The target was a GNAT family N-acetyltransferase from Streptomyces.

Target sequence: MTTLRALTPADASGIRRIYSGAAVTYLMRPEMTASEAEAYVARVIEWSRAAPVAQYVLGVDVAGDLVGVVKLGRRPAGHGRVSYVLREDVWGRGYATAAVERLAAYAFTAAALESLGAKHHPDNPASGRVLTKAGFTCLGADGGFVHYWLDRDGRRESSGQHREGPGVSPGRTRCPRGRSSR

Starting minibinder: MKIKDMTLDEFEDFVSEEYEKFKKEYIKKYGKKSLREVKQKFYKEVLKDLLKEKNIFLDDLFFVV

A model of the two together, with the target as the first chain:
């Protein structure tokens, strides 16, 4: 069962493993050092103490194994930005989709957000499949990324074929299942 | 617009645009290379300085590239 949990200082080694190997290619970074992982965990814990909390990083836990993180950042107008990173040895098992679904539920309830945005570079199309399966709608490419959107009520209508929202999305060539949905 | 004045979302888009310019020039100069090599070079030669100018850590951003 995939769950989300708070990080503790003891998680630094697990964080380092997540930010190592092939995953870092999609993050534009070198592999994380031990001290970088410790510092990152410390920053995450500090953010969780803010009043109000503006930035969240939760551990993705599978049977006691810390396999990844999900990230949520507040934006104006009740909007939130979402991303995730999984350790490479667990890719292809549905864990990313499950984690993003749980983060979205958290965002719309505990964090009281109204909408979520996510984006990925076209070099990483697997991320688009995860976002689509988690209920996000592909808006197409803009500014070097493929953009995704999820309204609080839109999750219930994400099964099956998607259609584009209003307006034109000329860069939707990298959206899952091809054609721009309206 | 100065980098320090960008929102995080604007900065992400700016980084992506700079990456695409860098990638295009890198391939033109050295031929086709792995994504890891190109992104590692971009980090060392461009992105580190942009992050310093923005005064943030890369892992605080929300894009997946």
């Amino acid at each position: 069962m995939t769950t989300l949990r708070a990080l503790t200082p003891a998680d630094a080694s697990g964080i380092r493993r997540i930010y190592s190997g092939a995953a870092v290619t999609y993050l534009m970074r070198p592999e994380m050092t031990a001290s970088e992982a410790e510092a990152y965990v410390a920053r995450v814990i500090e953010w969780s103490r803010a009043a109000p909390v503006a930035q969240y990083v939760l551990g993705v836990d599978v049977a006691g194994d810390l396999v990844g993180v999900v990230k949520l950042g507040r934006r104006p107008a009740g909007h939130g930005r979402v991303s995730y990173v999984l350790r490479e040895d667990v890719w292809g098992r549905g864990y990313a989709t499950a984690a993003v679904e749980r983060l979205a539920a958290y965002a719309f309830t505990a964090a009281a957000l109204e909408s979520l945005g996510a984006k990925h570079h076209p070099d990483n199309p697997a991320s688009g499949r995860v976002l689509t399966k988690a209920g996000f709608t592909c808006l197409g490419a803009d500014g070097g990324f493929v953009h995704y959107w999820l309204d609080r009520d839109g999750r219930r209508e994400s099964s099956g074929q998607h259609r584009e929202g209003p307006g034109v999305s000329p860069g939707r060539t990298r959206c899952p299942r091809g054609r721009s949905s309206r | 617009m100065k980098i320090k004045d960008m929102t995080l979302d604007e900065f992400e888009d700016f980084v992506s645009e700079e990456y695409e310019k860098f990638k295009k020039e890198y391939i033109k100069k050295y031929g086709k290379k792995s994504l890891r090599e190109v992104k590692q070079k971009f980090y060392k030669e461009v992105l580190k300085d942009l992050l310093k100018e923005k005064n943030i850590f890369l892992d605080d951003l929300f894009f997946v590239v």

All structures and binding effects here are predictions from computer-generated interfaces, not measurements.

## Candidate 1

E12F replaced a first-helix glutamate that paired with target Arg81 and Lys119, and D59Y a tail aspartate that paired with target Arg29. With both made, the binder was predicted to bind far worse than the start. No reliable bound arrangement emerged, perhaps because aromatic rings could not replace the acids facing these positive charges.

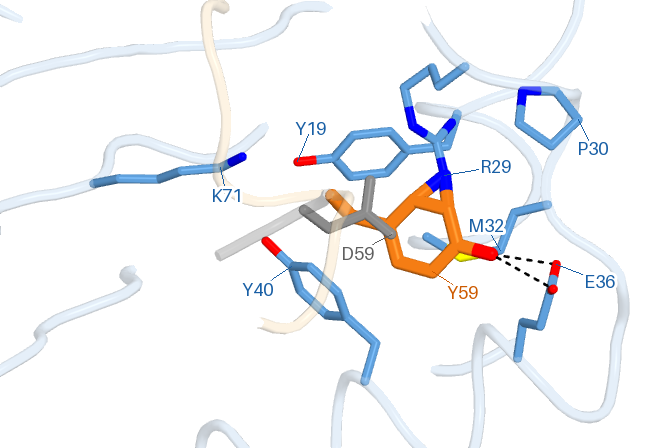
D59Y near target Arg29, Tyr40 and Lys71, with the old side chain gray, the new one orange and target residues blue. In every panel, a dashed line is a polar contact in that particular model; the text goes by what most predictions agree on, which may be fewer bonds.

## Candidate 2

F42W enlarged a second-helix ring resting against target Met28, while F63L removed a tail ring touching target Lys119 and Phe145. The pair underperformed the start in prediction. Trp42 only grazed the methionine and Leu63 kept just the phenylalanine contact, so poorer nonpolar fit at either site could have been responsible.

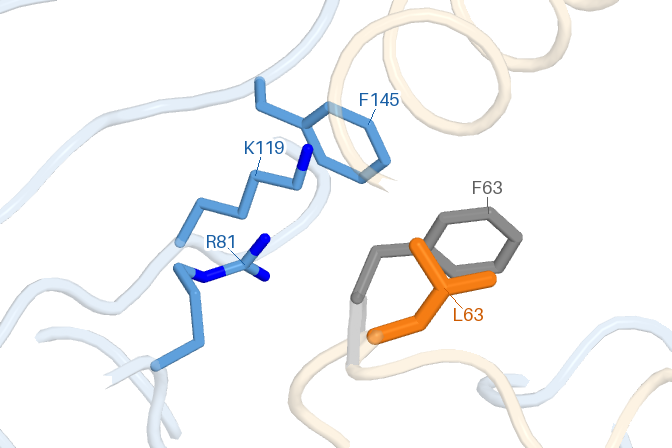
F63L beside target Arg81, Lys119 and Phe145.

## Candidate 3

V64S changed a tail valine that touched target Ser83, His120 and Ser127 and made backbone hydrogen bonds with target Lys119 and His121. The variant's predicted grip was tighter, making it the best design so far. Ser64 hydrogen-bonded to the backbone of target Tyr84 and, through its own backbone, to target Asn124. A small polar side chain apparently let the tail settle differently, with binder Phe63 now reaching target Met28.

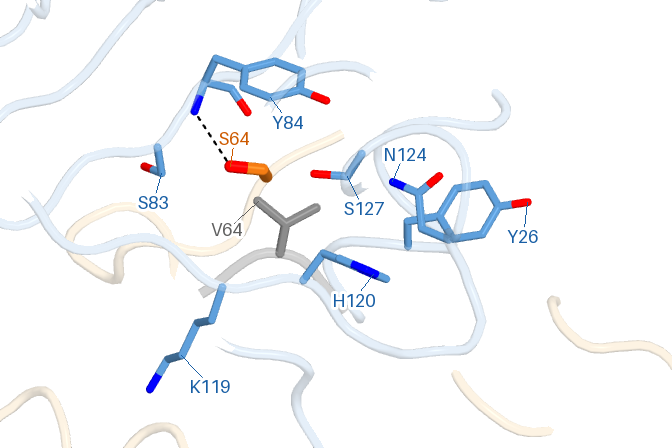
V64S among target Ser83, Tyr84, His120 and Asn124.

## Candidate 4

On the V64S design, L58F enlarged a tail leucine touching target Arg29, and S64W replaced the serine bonded to target Tyr84. Together they made predicted binding much worse. Phe58 added target Leu27 and Met28, but Trp64 lay against target Lys119 and Phe145 without the serine's hydrogen bonds. Its bulk may have displaced the tail, though neither substitution was isolated.

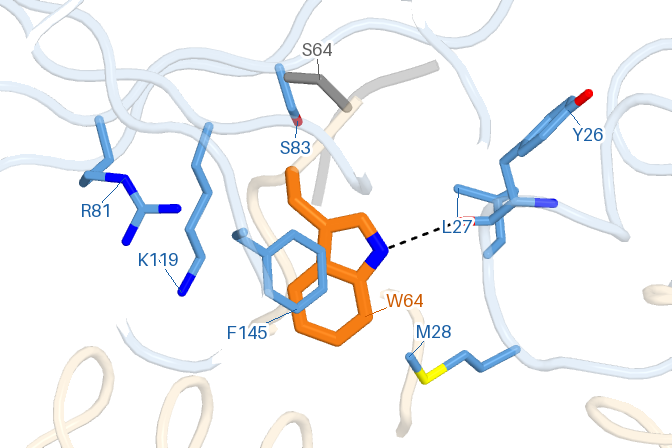
S64W near target Lys119 and Phe145, with the old binder laid onto the new pose.

## Candidate 5

Y43W changed a second-helix tyrosine lying against target Met28 and Pro30, and F57D a tail phenylalanine touching target Arg43. This set fell far below the best design so far in prediction. Asp57 formed a salt bridge with the arginine, while Trp43 kept only the proline. The new charge pair may not have repaid the lost nonpolar contact.

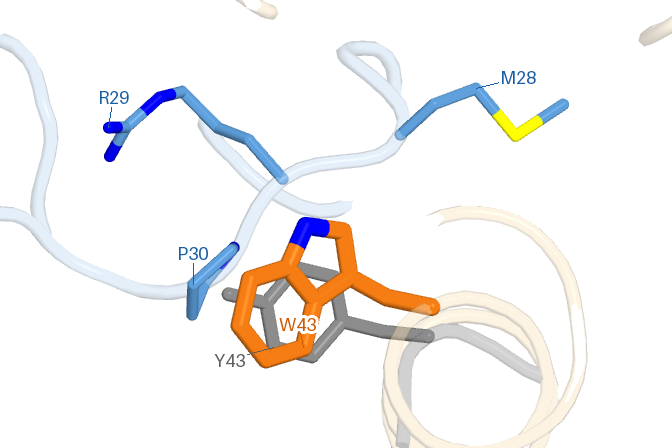
Y43W beside target Met28, Arg29 and Pro30.

## Candidate 6

S16L replaced a first-helix serine bonded to the backbone of target Gly144. F62H changed a tail ring spread over target strand residues Lys71 to Gly73 and Arg81 to Ser83. The modelled grip was much looser. Leu16 lost the hydrogen bond, while His62 bonded to target Gln55 and Ser83 but left target Gly73 and Val82. The smaller, more polar ring possibly covered the strands less well.

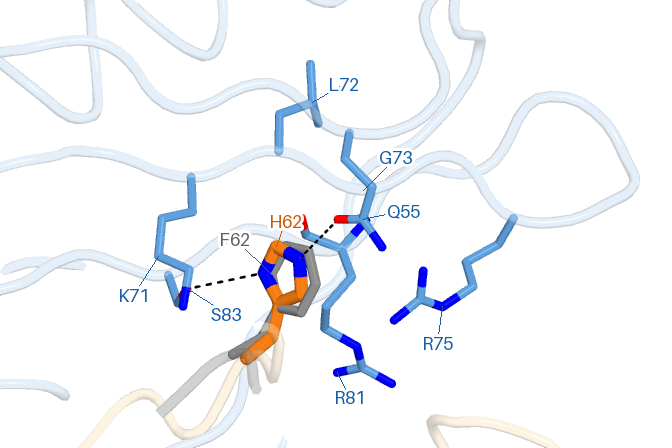
F62H among target Gln55, Lys71, Gly73 and Ser83.

## Candidate 7

E17D shortened a first-helix glutamate touching target Gly143. With this substitution, the binder was expected to bind about equally well, and it was not carried forward. Asp17 kept the charge and only brushed target Gly143 and Gly144, suggesting that the original contact mattered little.

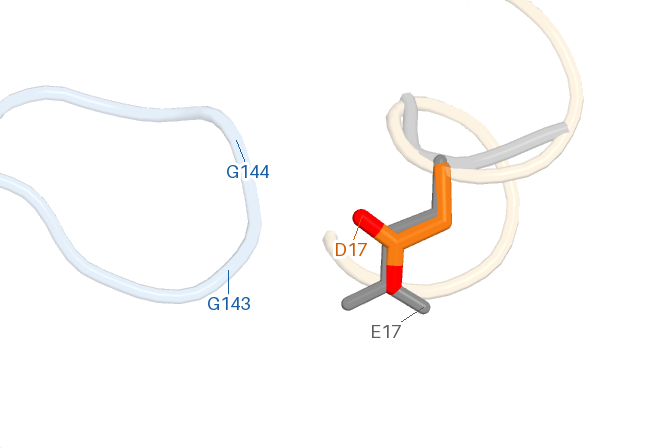
E17D near target Gly143 and Gly144.

## Candidate 8

S64G removed the tail side chain that hydrogen-bonded to target Tyr84. It greatly underperformed the best design so far in prediction. Gly64 made only a backbone hydrogen bond to target Ser83. Smallness alone therefore seemed not to explain serine's advantage: its hydroxyl probably helped, and glycine may also have made the tail too flexible.

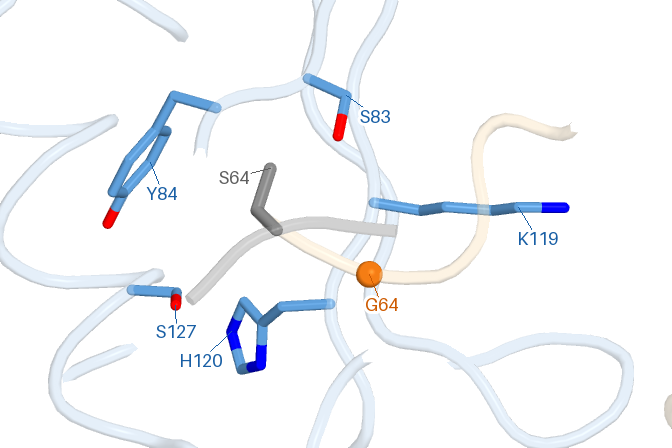
S64G near target Ser83 and Tyr84.

## Candidate 9

E12P replaced the glutamate paired with target Arg81 and Lys119, and E17V the one touching target Gly143. The predicted grip was far looser, and the binder could not be placed with confidence. Proline tends to disrupt helices, and, as in candidate 1, the Glu12 charge was gone, although both candidates carried a second change.

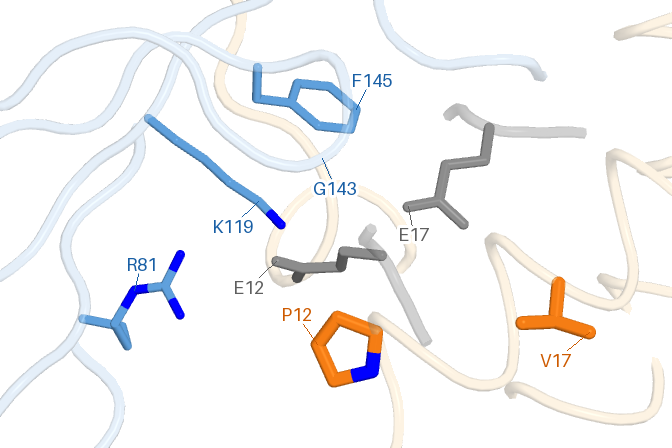
E12P and E17V near target Arg81, Lys119, Gly143 and Phe145.

## Candidate 10

K39S shortened a second-helix lysine that touched target Thr25 and Met28 and paired with target Asp123. F62Y added a hydroxyl to the tail ring covering the strands around target Lys71 and Arg81. With both, the binder was predicted to bind better, and this became the best design so far.

Ser39 gave up the salt bridge but hydrogen-bonded to the backbone of target Thr25. Tyr62 bonded to target Gln55 and, unlike histidine, kept the contact with target Gly73. Binder Asp13 also gained a bond to target His147. A full-sized ring with a polar tip plausibly suited the strands, but the credit could not be divided between the substitutions.

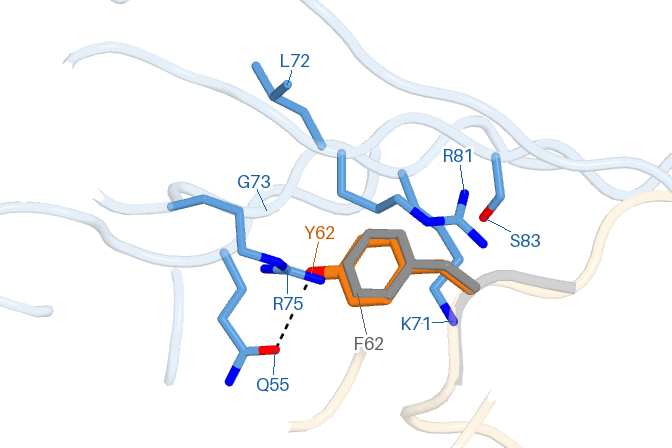
F62Y among target Gln55, Lys71, Gly73 and Arg81.

## Candidate 11

On the design carrying V64S, K39S and F62Y, V65Q changed the terminal valine, which nestled among target Ala23, Tyr26, Leu27, Val85 and Trp91. It fell far short in predicted binding. Gln65 kept the backbone bonds to target Tyr84 and Leu86 and added a bond to the backbone of target Tyr26, but lost target Val85. A polar amide probably suited this hydrophobic pocket poorly.

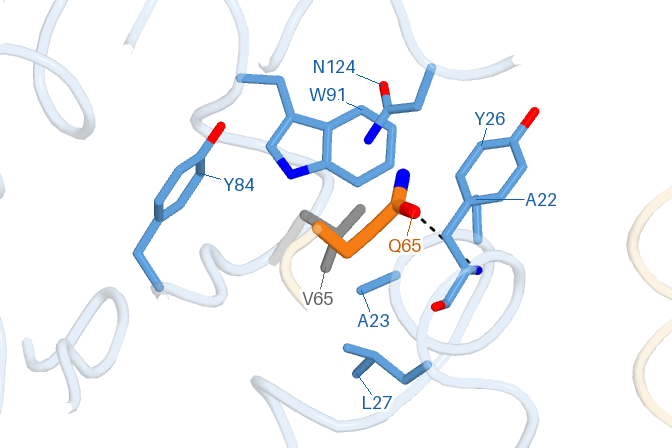
V65Q among target Ala23, Tyr26, Leu27 and Trp91.

## Candidate 12

R36A trimmed a second-helix arginine that paired with target Glu31 and bonded to the backbone of target Gly21. The variant's computed grip was looser. Ala36 only skimmed target Thr25, and losing both polar links was the likely cost.

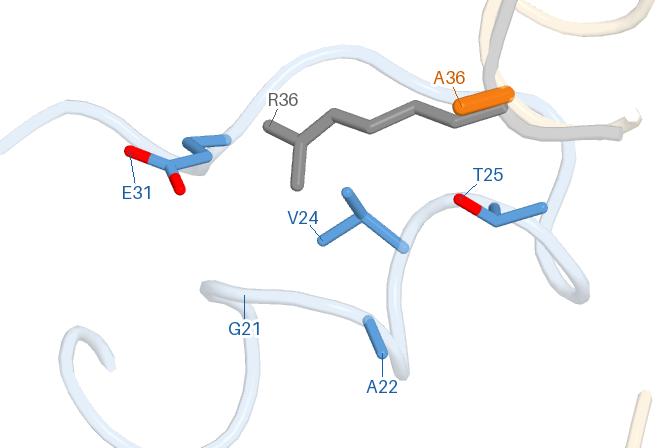
R36A near target Gly21, Thr25 and Glu31.

## Candidate 13

F63Y added a hydroxyl to the tail ring touching target Leu27, Met28 and Phe145, while V65Q again replaced the valine in the pocket by target Trp91. With both, predicted binding was much worse. Tyr63 lost target Met28, and Gln65 bonded to target Asn124 but again lost target Val85. Given candidate 11, the glutamine could have accounted for the decline.

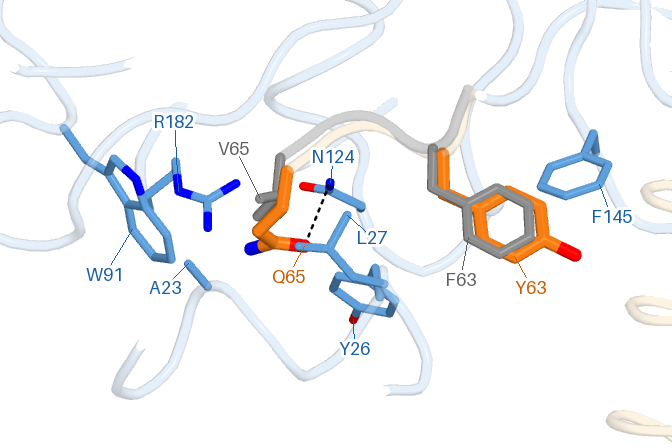
V65Q and F63Y near target Leu27, Trp91, Asn124 and Phe145.

## Candidate 14

S16E replaced the serine now bonded to the backbone of target Phe145, and F42R the ring against target Met28. The set was predicted to trail the best design so far by a wide margin. Glu16 paired with target Lys119, but Arg42 found no lasting partner. Lost hydrophobic cover on the methionine may have contributed, as may crowding another acid beside binder Glu12 and Asp13.

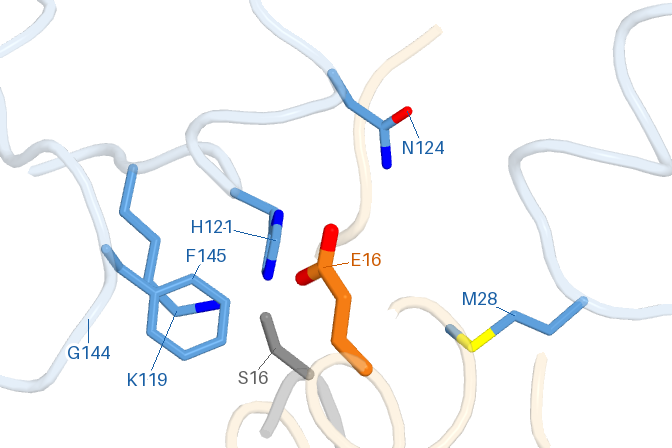
S16E near target Lys119, His121 and Phe145.

## Candidate 15

R36L put a hydrophobic side chain in place of the arginine linked to target Gly21 and Glu31. The modelled grip was far looser. Leu36 rested against target Thr25 but could make neither polar link. The contacts did not clearly explain why it fared worse than alanine.

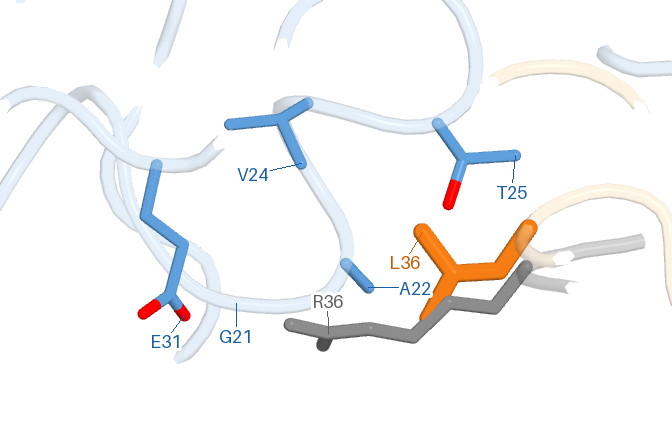
R36L near target Gly21, Thr25 and Glu31.

## Candidate 16

S16M replaced the serine beside target Gly144 and Phe145, and F63Y changed the ring among target Leu27, Met28 and Phe145. With both, predicted binding was about the same, and neither was kept. Met16 traded its hydrogen bond for contact with target Met28 and His121, while Tyr63 lost target Leu27. Both seemed tolerated, though opposing effects could have cancelled.

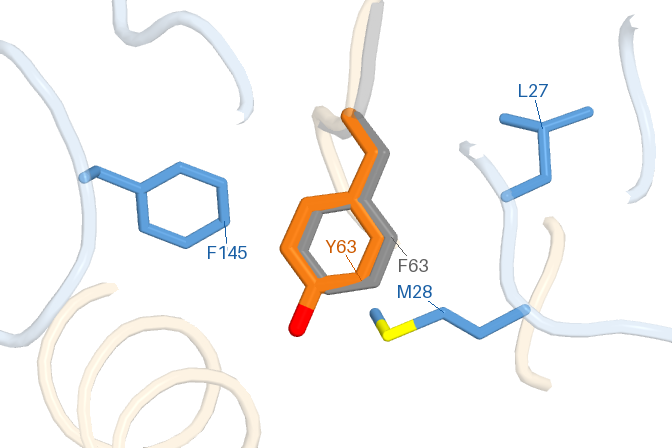
F63Y beside target Leu27, Met28 and Phe145.

## Candidate 17

S16L alone replaced the serine bonded to the backbone of target Phe145. It roughly matched the best design so far in prediction and was not adopted. Leu16 touched target His121, Gly144 and Phe145, its added surface perhaps offsetting the lost bond. This pointed to F62H as the likelier liability in candidate 6, although the background differed.

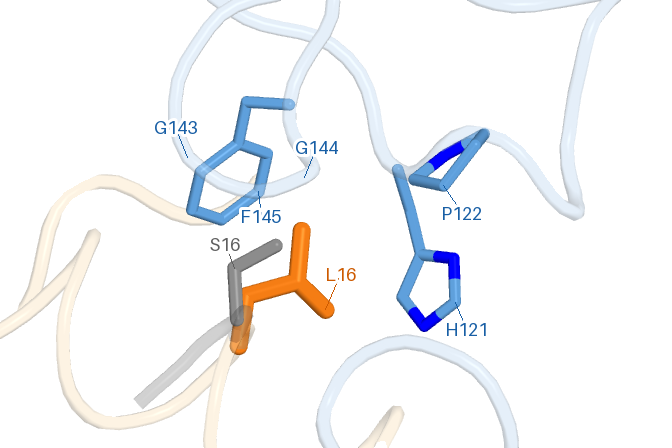
S16L near target His121, Gly144 and Phe145.

## Candidate 18

R36Y replaced the arginine linked to target Gly21 and Glu31, and V65Q the valine in the pocket by target Trp91. The predicted grip was looser. Tyr36 touched only target Val24, and Gln65 again lacked target Val85, so both sites probably fitted less well. The contacts left unexplained why the decline was smaller than with V65Q alone.

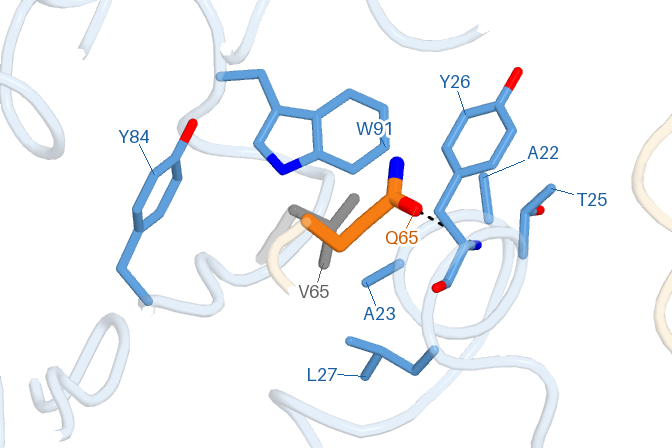
V65Q among target Ala23, Tyr26, Leu27 and Trp91.

## The final design and the target's preferences

The best design overall was candidate 10, carrying K39S, F62Y and V64S. It was predicted to bind far better than the start, with a confidently modelled interface.

Final sequence: MKIKDMTLDEFEDFVSEEYEKFKKEYIKKYGKKSLREVSQKFYKEVLKDLLKEKNIFLDDLYFSV

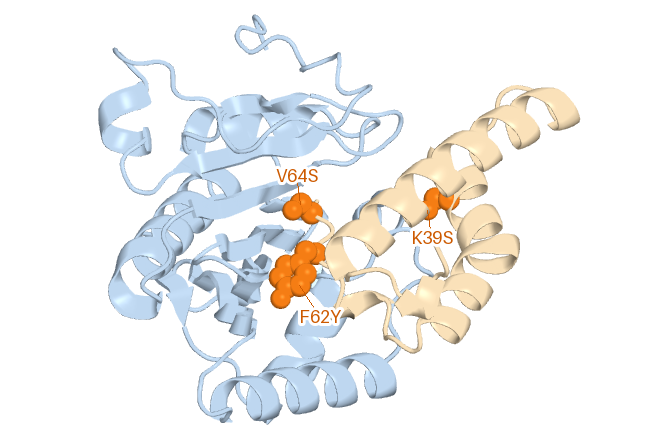
The whole final complex, with the target pale blue, the binder pale orange and side chains that differ from the start as orange spheres.

In the binder's tail, the predictions favored a small hydroxyl-bearing residue at 64, bonded to the backbone of target Tyr84, and hydrophobic valine at 65, in the pocket by target Leu27 and Trp91. On the second helix they favored arginine at 36, reaching target Gly21 and Glu31. Tyr62 on the target's strands and Ser39 beside target Thr25 were supported as a pair.

Paired substitutions suggested, less firmly, keeping acids at binder positions 12 and 59 opposite target Arg81, Lys119 and Arg29, and keeping the rings at 42, 43 and 63 around target Met28. Binder position 16 tolerated leucine, and 17 tolerated aspartate. The predictions argued against glycine and probably bulk at 64, glutamine at 65 and uncharged replacements at 36. A new hydrogen bond or salt bridge was often not enough when nonpolar contact was lost with it.